# Side-chain chemistry of a nanobody against a putative ester cyclase

The site considered here, on a putative ester cyclase from Sphingomonas, poses a problem of mixed chemistry. Its helices, strand and loops place charged groups beside hydrophobic ones, so a binder must cover nonpolar surface while accommodating charges that would otherwise face water.

The target sequence is: MNLEITYHAYLDYLNSKDLAQLERFVAENVIHNGQSVGLEGYRKMIADDQSDIPDLRFTAELLIADVSNIAARLRFDCHPKRRFRDIDVNGRRVIFHENVFYRFANGKIQEVWSVMDKAEIEKNVAAV

The starting nanobody, of 122 residues, is: QVQLQESGGGLVQAGGSLRLSCAASGSTSNIITTGWYRQAPGKEREFVATITVDGLTFYADSVKGRFTISRDNAKNTVYLQMNSLKPEDTAVYYCAVEGRVPSVPGRYGEYWGQGTQVTVSS

Predicted complex (target, then binder):
Amino acid sequence: MNLEITYHAYLDYLNSKDLAQLERFVAENVIHNGQSVGLEGYRKMIADDQSDIPDLRFTAELLIADVSNIAARLRFDCHPKRRFRDIDVNGRRVIFHENVFYRFANGKIQEVWSVMDKAEIEKNVAAV
Amino acid sequence: QVQLQESGGGLVQAGGSLRLSCAASGSTSNIITTGWYRQAPGKEREFVATITVDGLTFYADSVKGRFTISRDNAKNTVYLQMNSLKPEDTAVYYCAVEGRVPSVPGRYGEYWGQGTQVTVSS
Repeated sequence: MNLEITYHAYLDYLNSKDLAQLERFVAENVIHNGQSVGLEGYRKMIADDQSDIPDLRFTAELLIADVSNIAARLRFDCHPKRRFRDIDVNGRRVIFHENVFYRFANGKIQEVWSVMDKAEIEKNVAAV
Repeated sequence: QVQLQESGGGLVQAGGSLRLSCAASGSTSNIITTGWYRQAPGKEREFVATITVDGLTFYADSVKGRFTISRDNAKNTVYLQMNSLKPEDTAVYYCAVEGRVPSVPGRYGEYWGQGTQVTVSS
């Protein structure tokens, strides 16, 4: 399994906006930031973000892979329609990053540690 | 650096078929994924299909069973076979690749073609 290739396919899949095939990439019992959210919980988190951000697009700015792990710096350049992460964005353009680590098992995402740089969003909306 | 040239677009009646080609040149050994996207007038660009360098494919639900993406490694070309075309498939179709930036480990670039028009008449 080449995780570099698998992860890019996963991002392309997320960008397709079709979440019906998420089980191809994500384990049934996936853990996100220490919480056993499972596949359906993980699907819901992504679906909620897609609803809040109609032009959501995942772009890997930096990707490091070994045999079972991915570290990625994801860049977003988008227009959340109202609130996002408790910030009133109201359609303004925001550019922000997510730094995320993935552990893979049996070719699927098994555990995720994610930190979104919320301060970047706050800075964009606070600009005069 | 990767350059892309789409071809194969045109006018076709509903129910017909077209085969799009995306020929890649330049730093083609660094390509990770190749995808097809489309944009109808007044609409946002949408995903159609993607293929990885090792042959993994996936499709938008709206085209599953009608469209097939494939690769010819010897020609550095990706094809989109479009069957059972509908008027709703009318759009400009774009080829895009993601590839490694050769000089910067861990960095990736995105390269787009100029697009080819597909028009499906009823």

Residues are numbered sequentially along each chain, not by an antibody scheme. All structures and binding outcomes are computed predictions, with no experimental measurement behind them. Each step mutates the binder and is compared with the baseline, the best design up to that point.

## 1. Positions 54 and 56

Mutating D to P at position 54 and L to K at position 56 is predicted to reduce binding greatly. In the baseline, these CDR2 residues lie against the target's helices: D54 rests on target I5, and L56 grazes target A9 and R24. The variant has no reliable pose. Proline may distort the loop, or lysine may be repelled by R24, but the two effects cannot be separated. Neither mutation is kept.

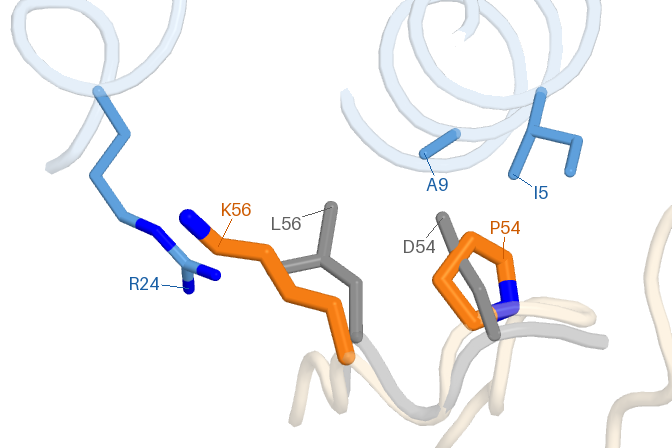
D54P and L56K laid onto the baseline pose near target I5, A9 and R24, with old side chains gray, new ones orange and target residues blue. These views use one predicted model apiece and draw its polar contacts as dashes; only those that persist from model to model count as bonds in the text.

## 2. Position 98

E to Q at position 98 gives a better predicted binder. In CDR3, E98 hydrogen-bonds to target H8 but holds its negative charge near target D12. Q98 only brushes H8, D12 and R57 of the target, while binder I32 gains contact with target E4. Relief of the repulsion probably outweighs the lost hydrogen bond. Q98 enters the baseline.

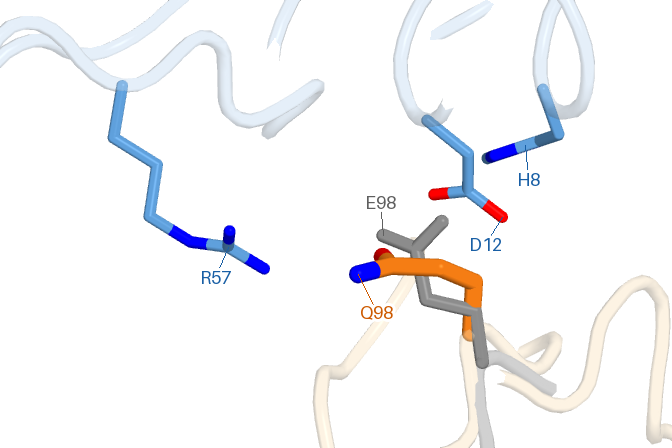
E98Q beside target H8, D12 and R57.

## 3. Position 108

For Y to S at position 108, the predicted change in binding is essentially none. Y108, in CDR3, hydrogen-bonds to target E4 and lies against E4, H8 and L63. Serine gives these up, but contacts target A60 and forms a backbone hydrogen bond with E61 on the target's strand. The exchange appears to be even, and the baseline retains tyrosine.

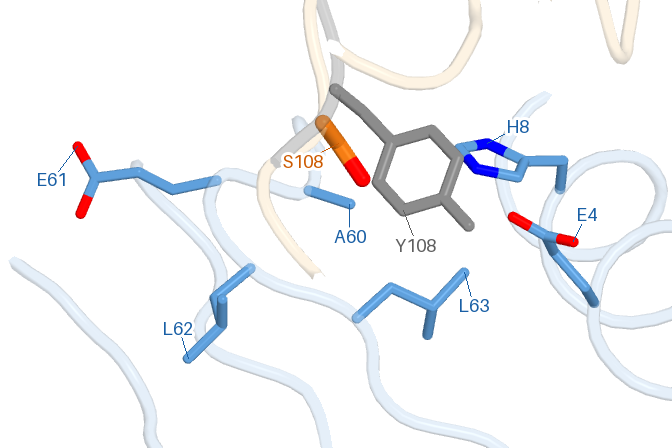
Y108S with target E4, H8, A60, E61, L62 and L63.

## 4. Positions 57 and 108

Together, T to I at position 57 and Y to L at position 108 help modelled binding. The CDR2 mutation removes a backbone hydrogen bond to target R24, leaving I57 without a stable contact. L108 leaves target E4 but fits against H8, A60, E61 and L63, bonding to the E61 backbone as serine does.

Elsewhere, binder Y37 gains a hydrogen bond and packing with target R57, and binder F47 reaches target N15. Binder I32 and T52 release target I5, and binder T33 loses its hydrogen bond to target D12. Leucine plausibly combines strand pairing with nonpolar packing, although neither mutation is tested alone. Both are carried forward.

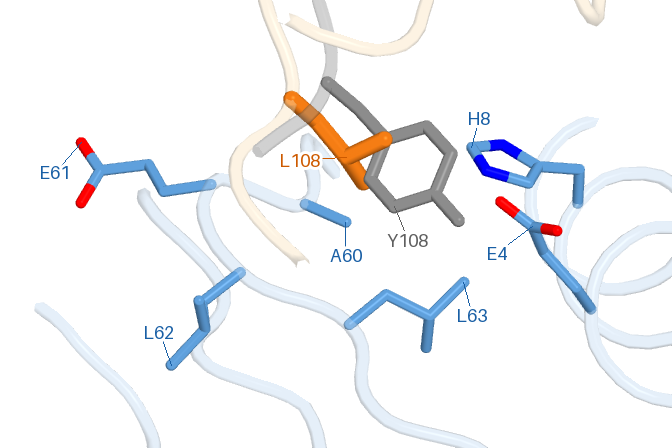
Y108L with target E4, H8, A60, E61, L62 and L63.

## 5. Position 33

Mutating T to S at position 33 is predicted to leave binding about the same. In CDR1, T33 sits against target H8 and D12, whereas serine hydrogen-bonds to D12. Meanwhile binder T50 loses its own bond to D12, and binder L108 loses contact with H8. One hydroxyl seems simply to take over from another, and T33 stays.

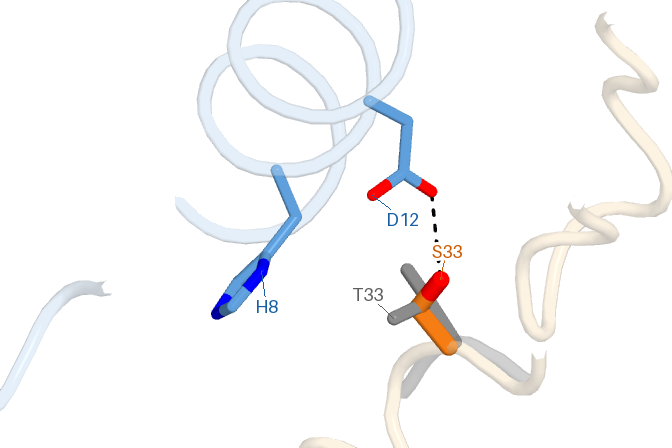
T33S beside target H8 and D12.

## 6. Position 50

T to R at position 50 gives a much worse predicted binder. T50, in CDR2, lies against target D12 and hydrogen-bonds to it. Arginine could in principle pair with that aspartate, yet no dependable pose emerges. Its long side chain probably cannot fit where threonine sits so close to the helix. The mutation is discarded.

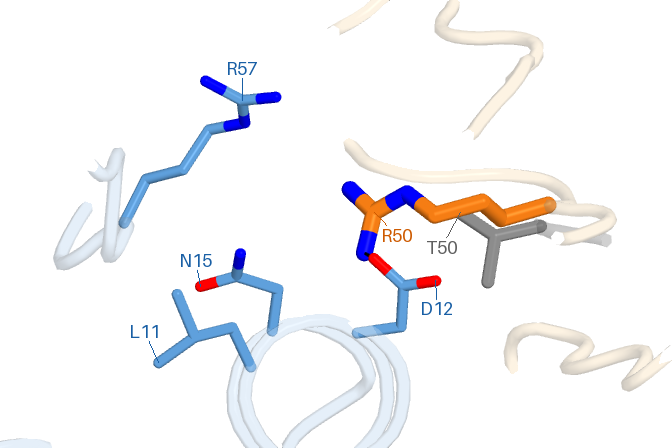
T50R among target L11, D12, N15 and R57.

## 7. Positions 58 and 106

For F to Y at position 58 with G to L at position 106, the predicted change is a large decrease in binding. F58, in CDR2, covers target A9, D12, Y13 and F25, while G106, in CDR3, pairs its backbone with that of target L63. The variant cannot be placed with confidence. The added hydroxyl may not suit the patch around F58, or leucine may disturb a backbone conformation that needs glycine. The baseline is unchanged.

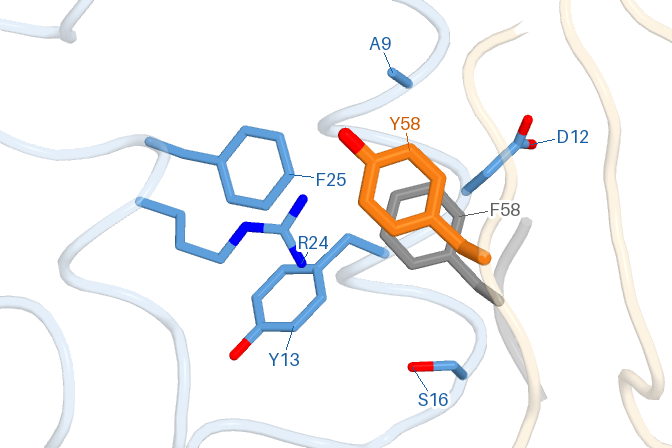
F58Y with target A9, D12, Y13, S16, R24 and F25.

## 8. Position 108

Changing L to I at position 108 helps computed binding. Both isomers contact target H8, A60, E61 and L63 and form the backbone hydrogen bond with E61, so the contacts do not explain the gain. Isoleucine's β-branched side chain generally favors an extended backbone, which might suit pairing with the target's strand. I108 joins the baseline.

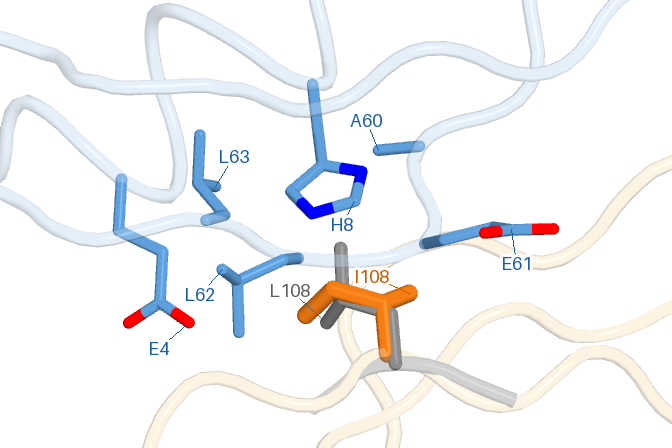
L108I with target E4, H8, A60, E61, L62 and L63.

## 9. Positions 53 and 59

Mutating V to A at position 53 and Y to W at position 59, both in CDR2, is predicted to reduce binding. V53 rests on target I5, a contact that the shorter alanine does not maintain. Tyrosine and tryptophan alike only skim target S16. Lost hydrophobic packing is the more visible explanation, though tryptophan may contribute. Neither is retained.

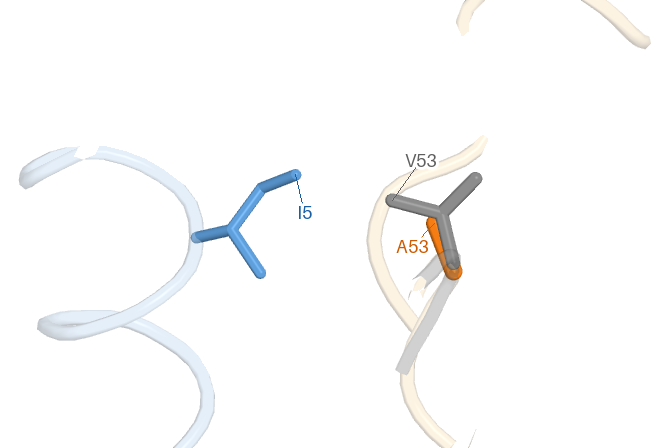
V53A beside target I5.

## 10. Position 108

I to Y at position 108 gives a far worse predicted binder. Tyrosine recovers its hydrogen bond and packing with target E4, and keeps H8, L63 and the E61 backbone bond, but no longer packs against A60 or E61. Binder F58 trades target D12 for R24, while binder E44 and F47 lose contact with target D55 and N15, respectively. The ring appears to seat the whole binder less well, at a cost that the E4 bond does not repay. I108 remains.

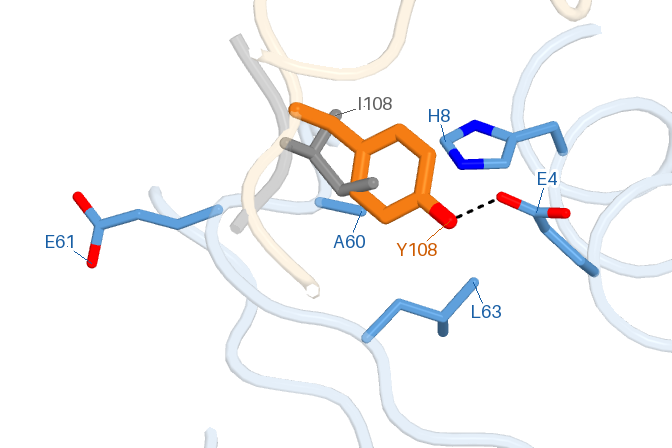
I108Y with target E4, H8, A60, E61 and L63.

## 11. Positions 100 and 105

For R to I at position 100 with P to I at position 105, both in CDR3, predicted binding falls sharply. R100 lies along target E4 and forms a salt bridge with it, whereas isoleucine hardly reaches E4. Position 105 only grazes target L62 in either form, and the overall pose moves. The lost charge pair is a likely cause, but removing proline could also loosen the loop. Both mutations are dropped.

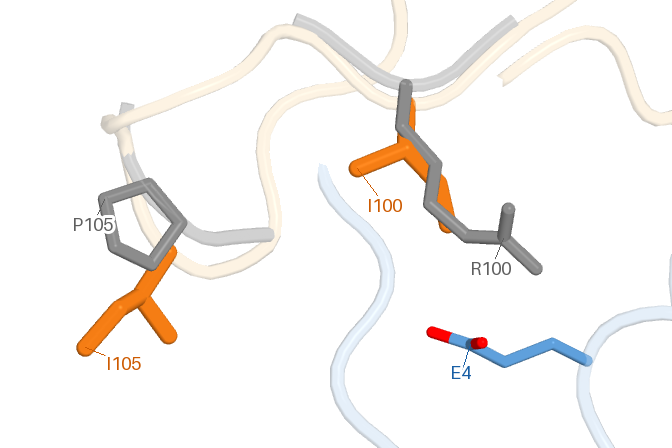
R100I and P105I with target E4.

## 12. Positions 98 and 108

Together, Q to R at position 98 and I to Y at position 108 badly hurt modelled binding. Where Q98 makes only glancing contacts, arginine packs against target H8 and forms a salt bridge with D12, but also approaches the positive target R57. Tyrosine again favors target E4 over A60 and E61, this time losing the backbone bond. Binder Y37 releases target R57, and binder T33 releases D12. Because tyrosine alone causes a large predicted loss in step 10, arginine's own effect is uncertain; it evidently does not rescue the variant. The baseline stands.

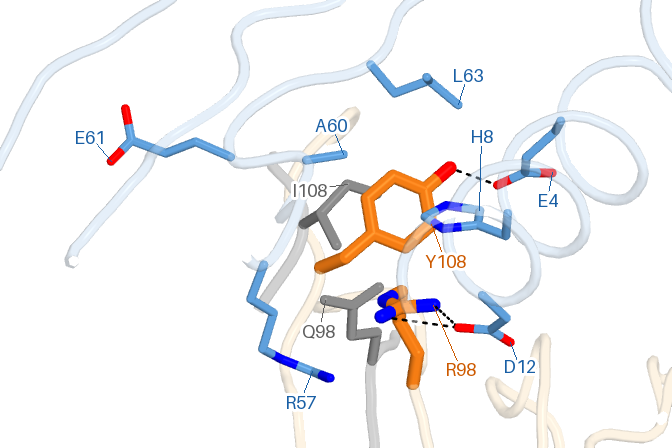
Q98R and I108Y with target E4, H8, D12, R57, A60, E61 and L63.

## 13. Positions 32 and 52

Mutating I to P at position 32 and T to G at position 52 is predicted to reduce binding. Proline preserves the CDR1 contact with target H8, but glycine gives up the CDR2 contact with target A9. Binder F58 also leaves A9, binder T50 loses its bond to target D12, and binder R100 packs less against target E4, although binder W112 gains target R57. Either backbone change could loosen the fit along the helix, and neither is kept.

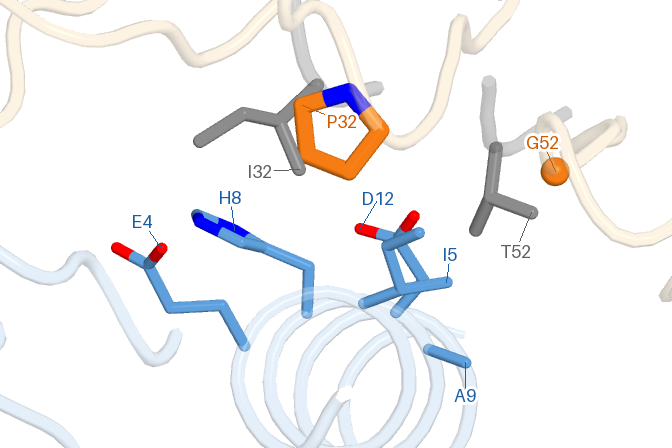
I32P and T52G with target E4, I5, H8, A9 and D12.

## 14. Positions 53 and 110

V to I at position 53 with E to I at position 110 gives a much worse predicted binder. In CDR2, I53 still contacts target I5. In CDR3, the salt bridge from E110 to target R57 disappears, I110 finds no lasting partner, and binder Y37 loses its hydrogen bond to the same arginine. Stripping R57 of these polar partners probably explains the loss, though the larger I53 is not tested separately. The pair is discarded.

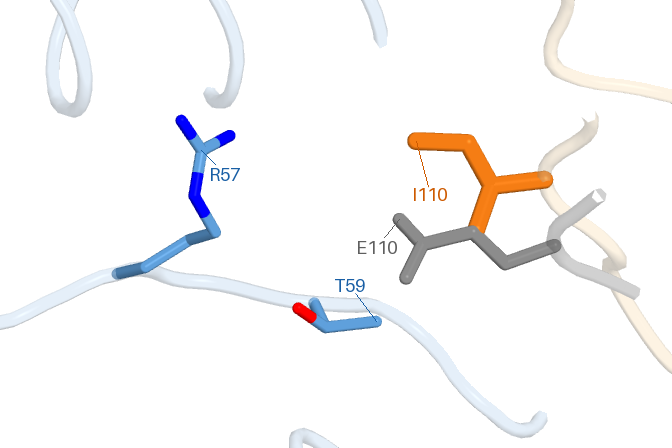
E110I near target R57 and T59.

## 15. Position 103

For S to G at position 103, the predicted change in binding is negligible. Neither residue makes a persistent contact with the target, so this part of CDR3 presumably tolerates the loss of a small side chain. The baseline keeps serine.

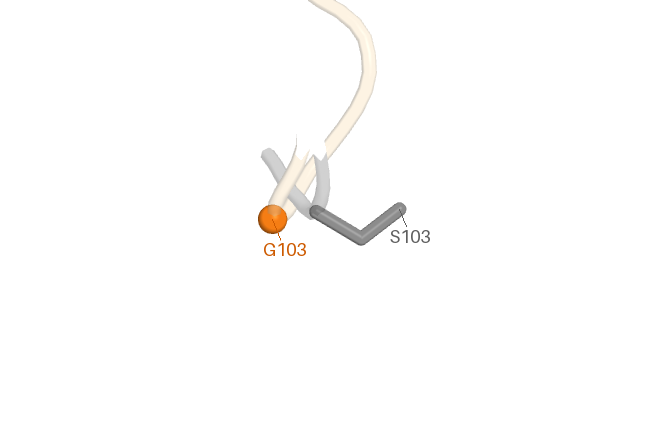
S103G, with no target residue close enough to be drawn.

## 16. Positions 52 and 56

Together, T to N at position 52 and L to V at position 56 help computed binding. In CDR2, the packing of T52 against target A9 gives way to light contacts from asparagine with I5, A9 and D12. L56 brushes target A9 and R24, and valine only R24. Binder T50 also loses its hydrogen bond to target D12. These sparser contacts do not account for the improvement, and neither mutation can be credited alone. Both are adopted.

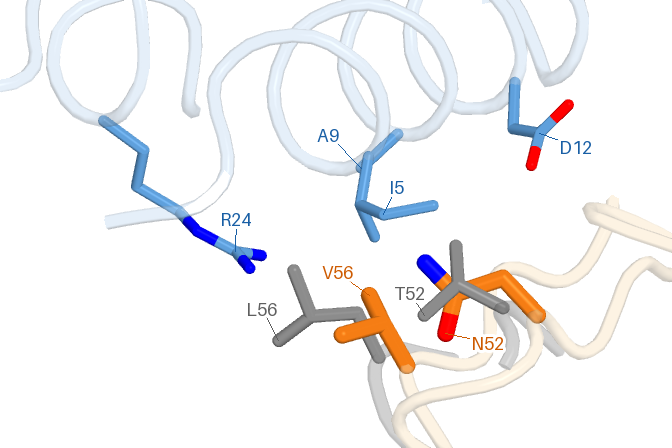
T52N and L56V with target I5, A9, D12 and R24.

## What the target asks of a binder

The best design is that of step 16, which has a confidently modelled interface and is predicted to bind far better than the start. It carries T to N at position 52, L to V at 56, T to I at 57, E to Q at 98 and Y to I at 108.

Its sequence is: QVQLQESGGGLVQAGGSLRLSCAASGSTSNIITTGWYRQAPGKEREFVATINVDGVIFYADSVKGRFTISRDNAKNTVYLQMNSLKPEDTAVYYCAVQGRVPSVPGRIGEYWGQGTQVTVSS

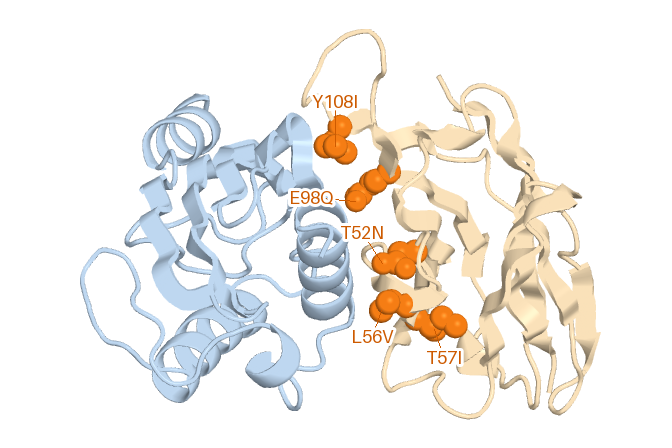
The final complex, with the target pale blue, the binder pale orange and side chains that differ from the start as orange spheres.

The predictions favor a branched aliphatic residue at binder position 108, isoleucine above leucine, lying between target H8 and the strand at A60 to L63. Backbone bonds from binder I108 and G106 secure that strand. Near target D12, they favor neutral glutamine over glutamate at position 98, and small hydroxyl residues at 33 and 50.

Evidence from paired mutations also supports keeping binder V53 on target I5, F58 on the patch around target Y13 and F25, and the salt bridges from binder R100 to target E4 and binder E110 to target R57, which framework Y37 reinforces.

The clearest choices to avoid are arginine at position 50 and tyrosine in place of I108. Proline or glycine substitutions in the loops facing the helix, and removal of either CDR3 salt bridge, are also suspect. In these models, an extra hydrogen bond or charge pair does not make up for a side chain that fits poorly.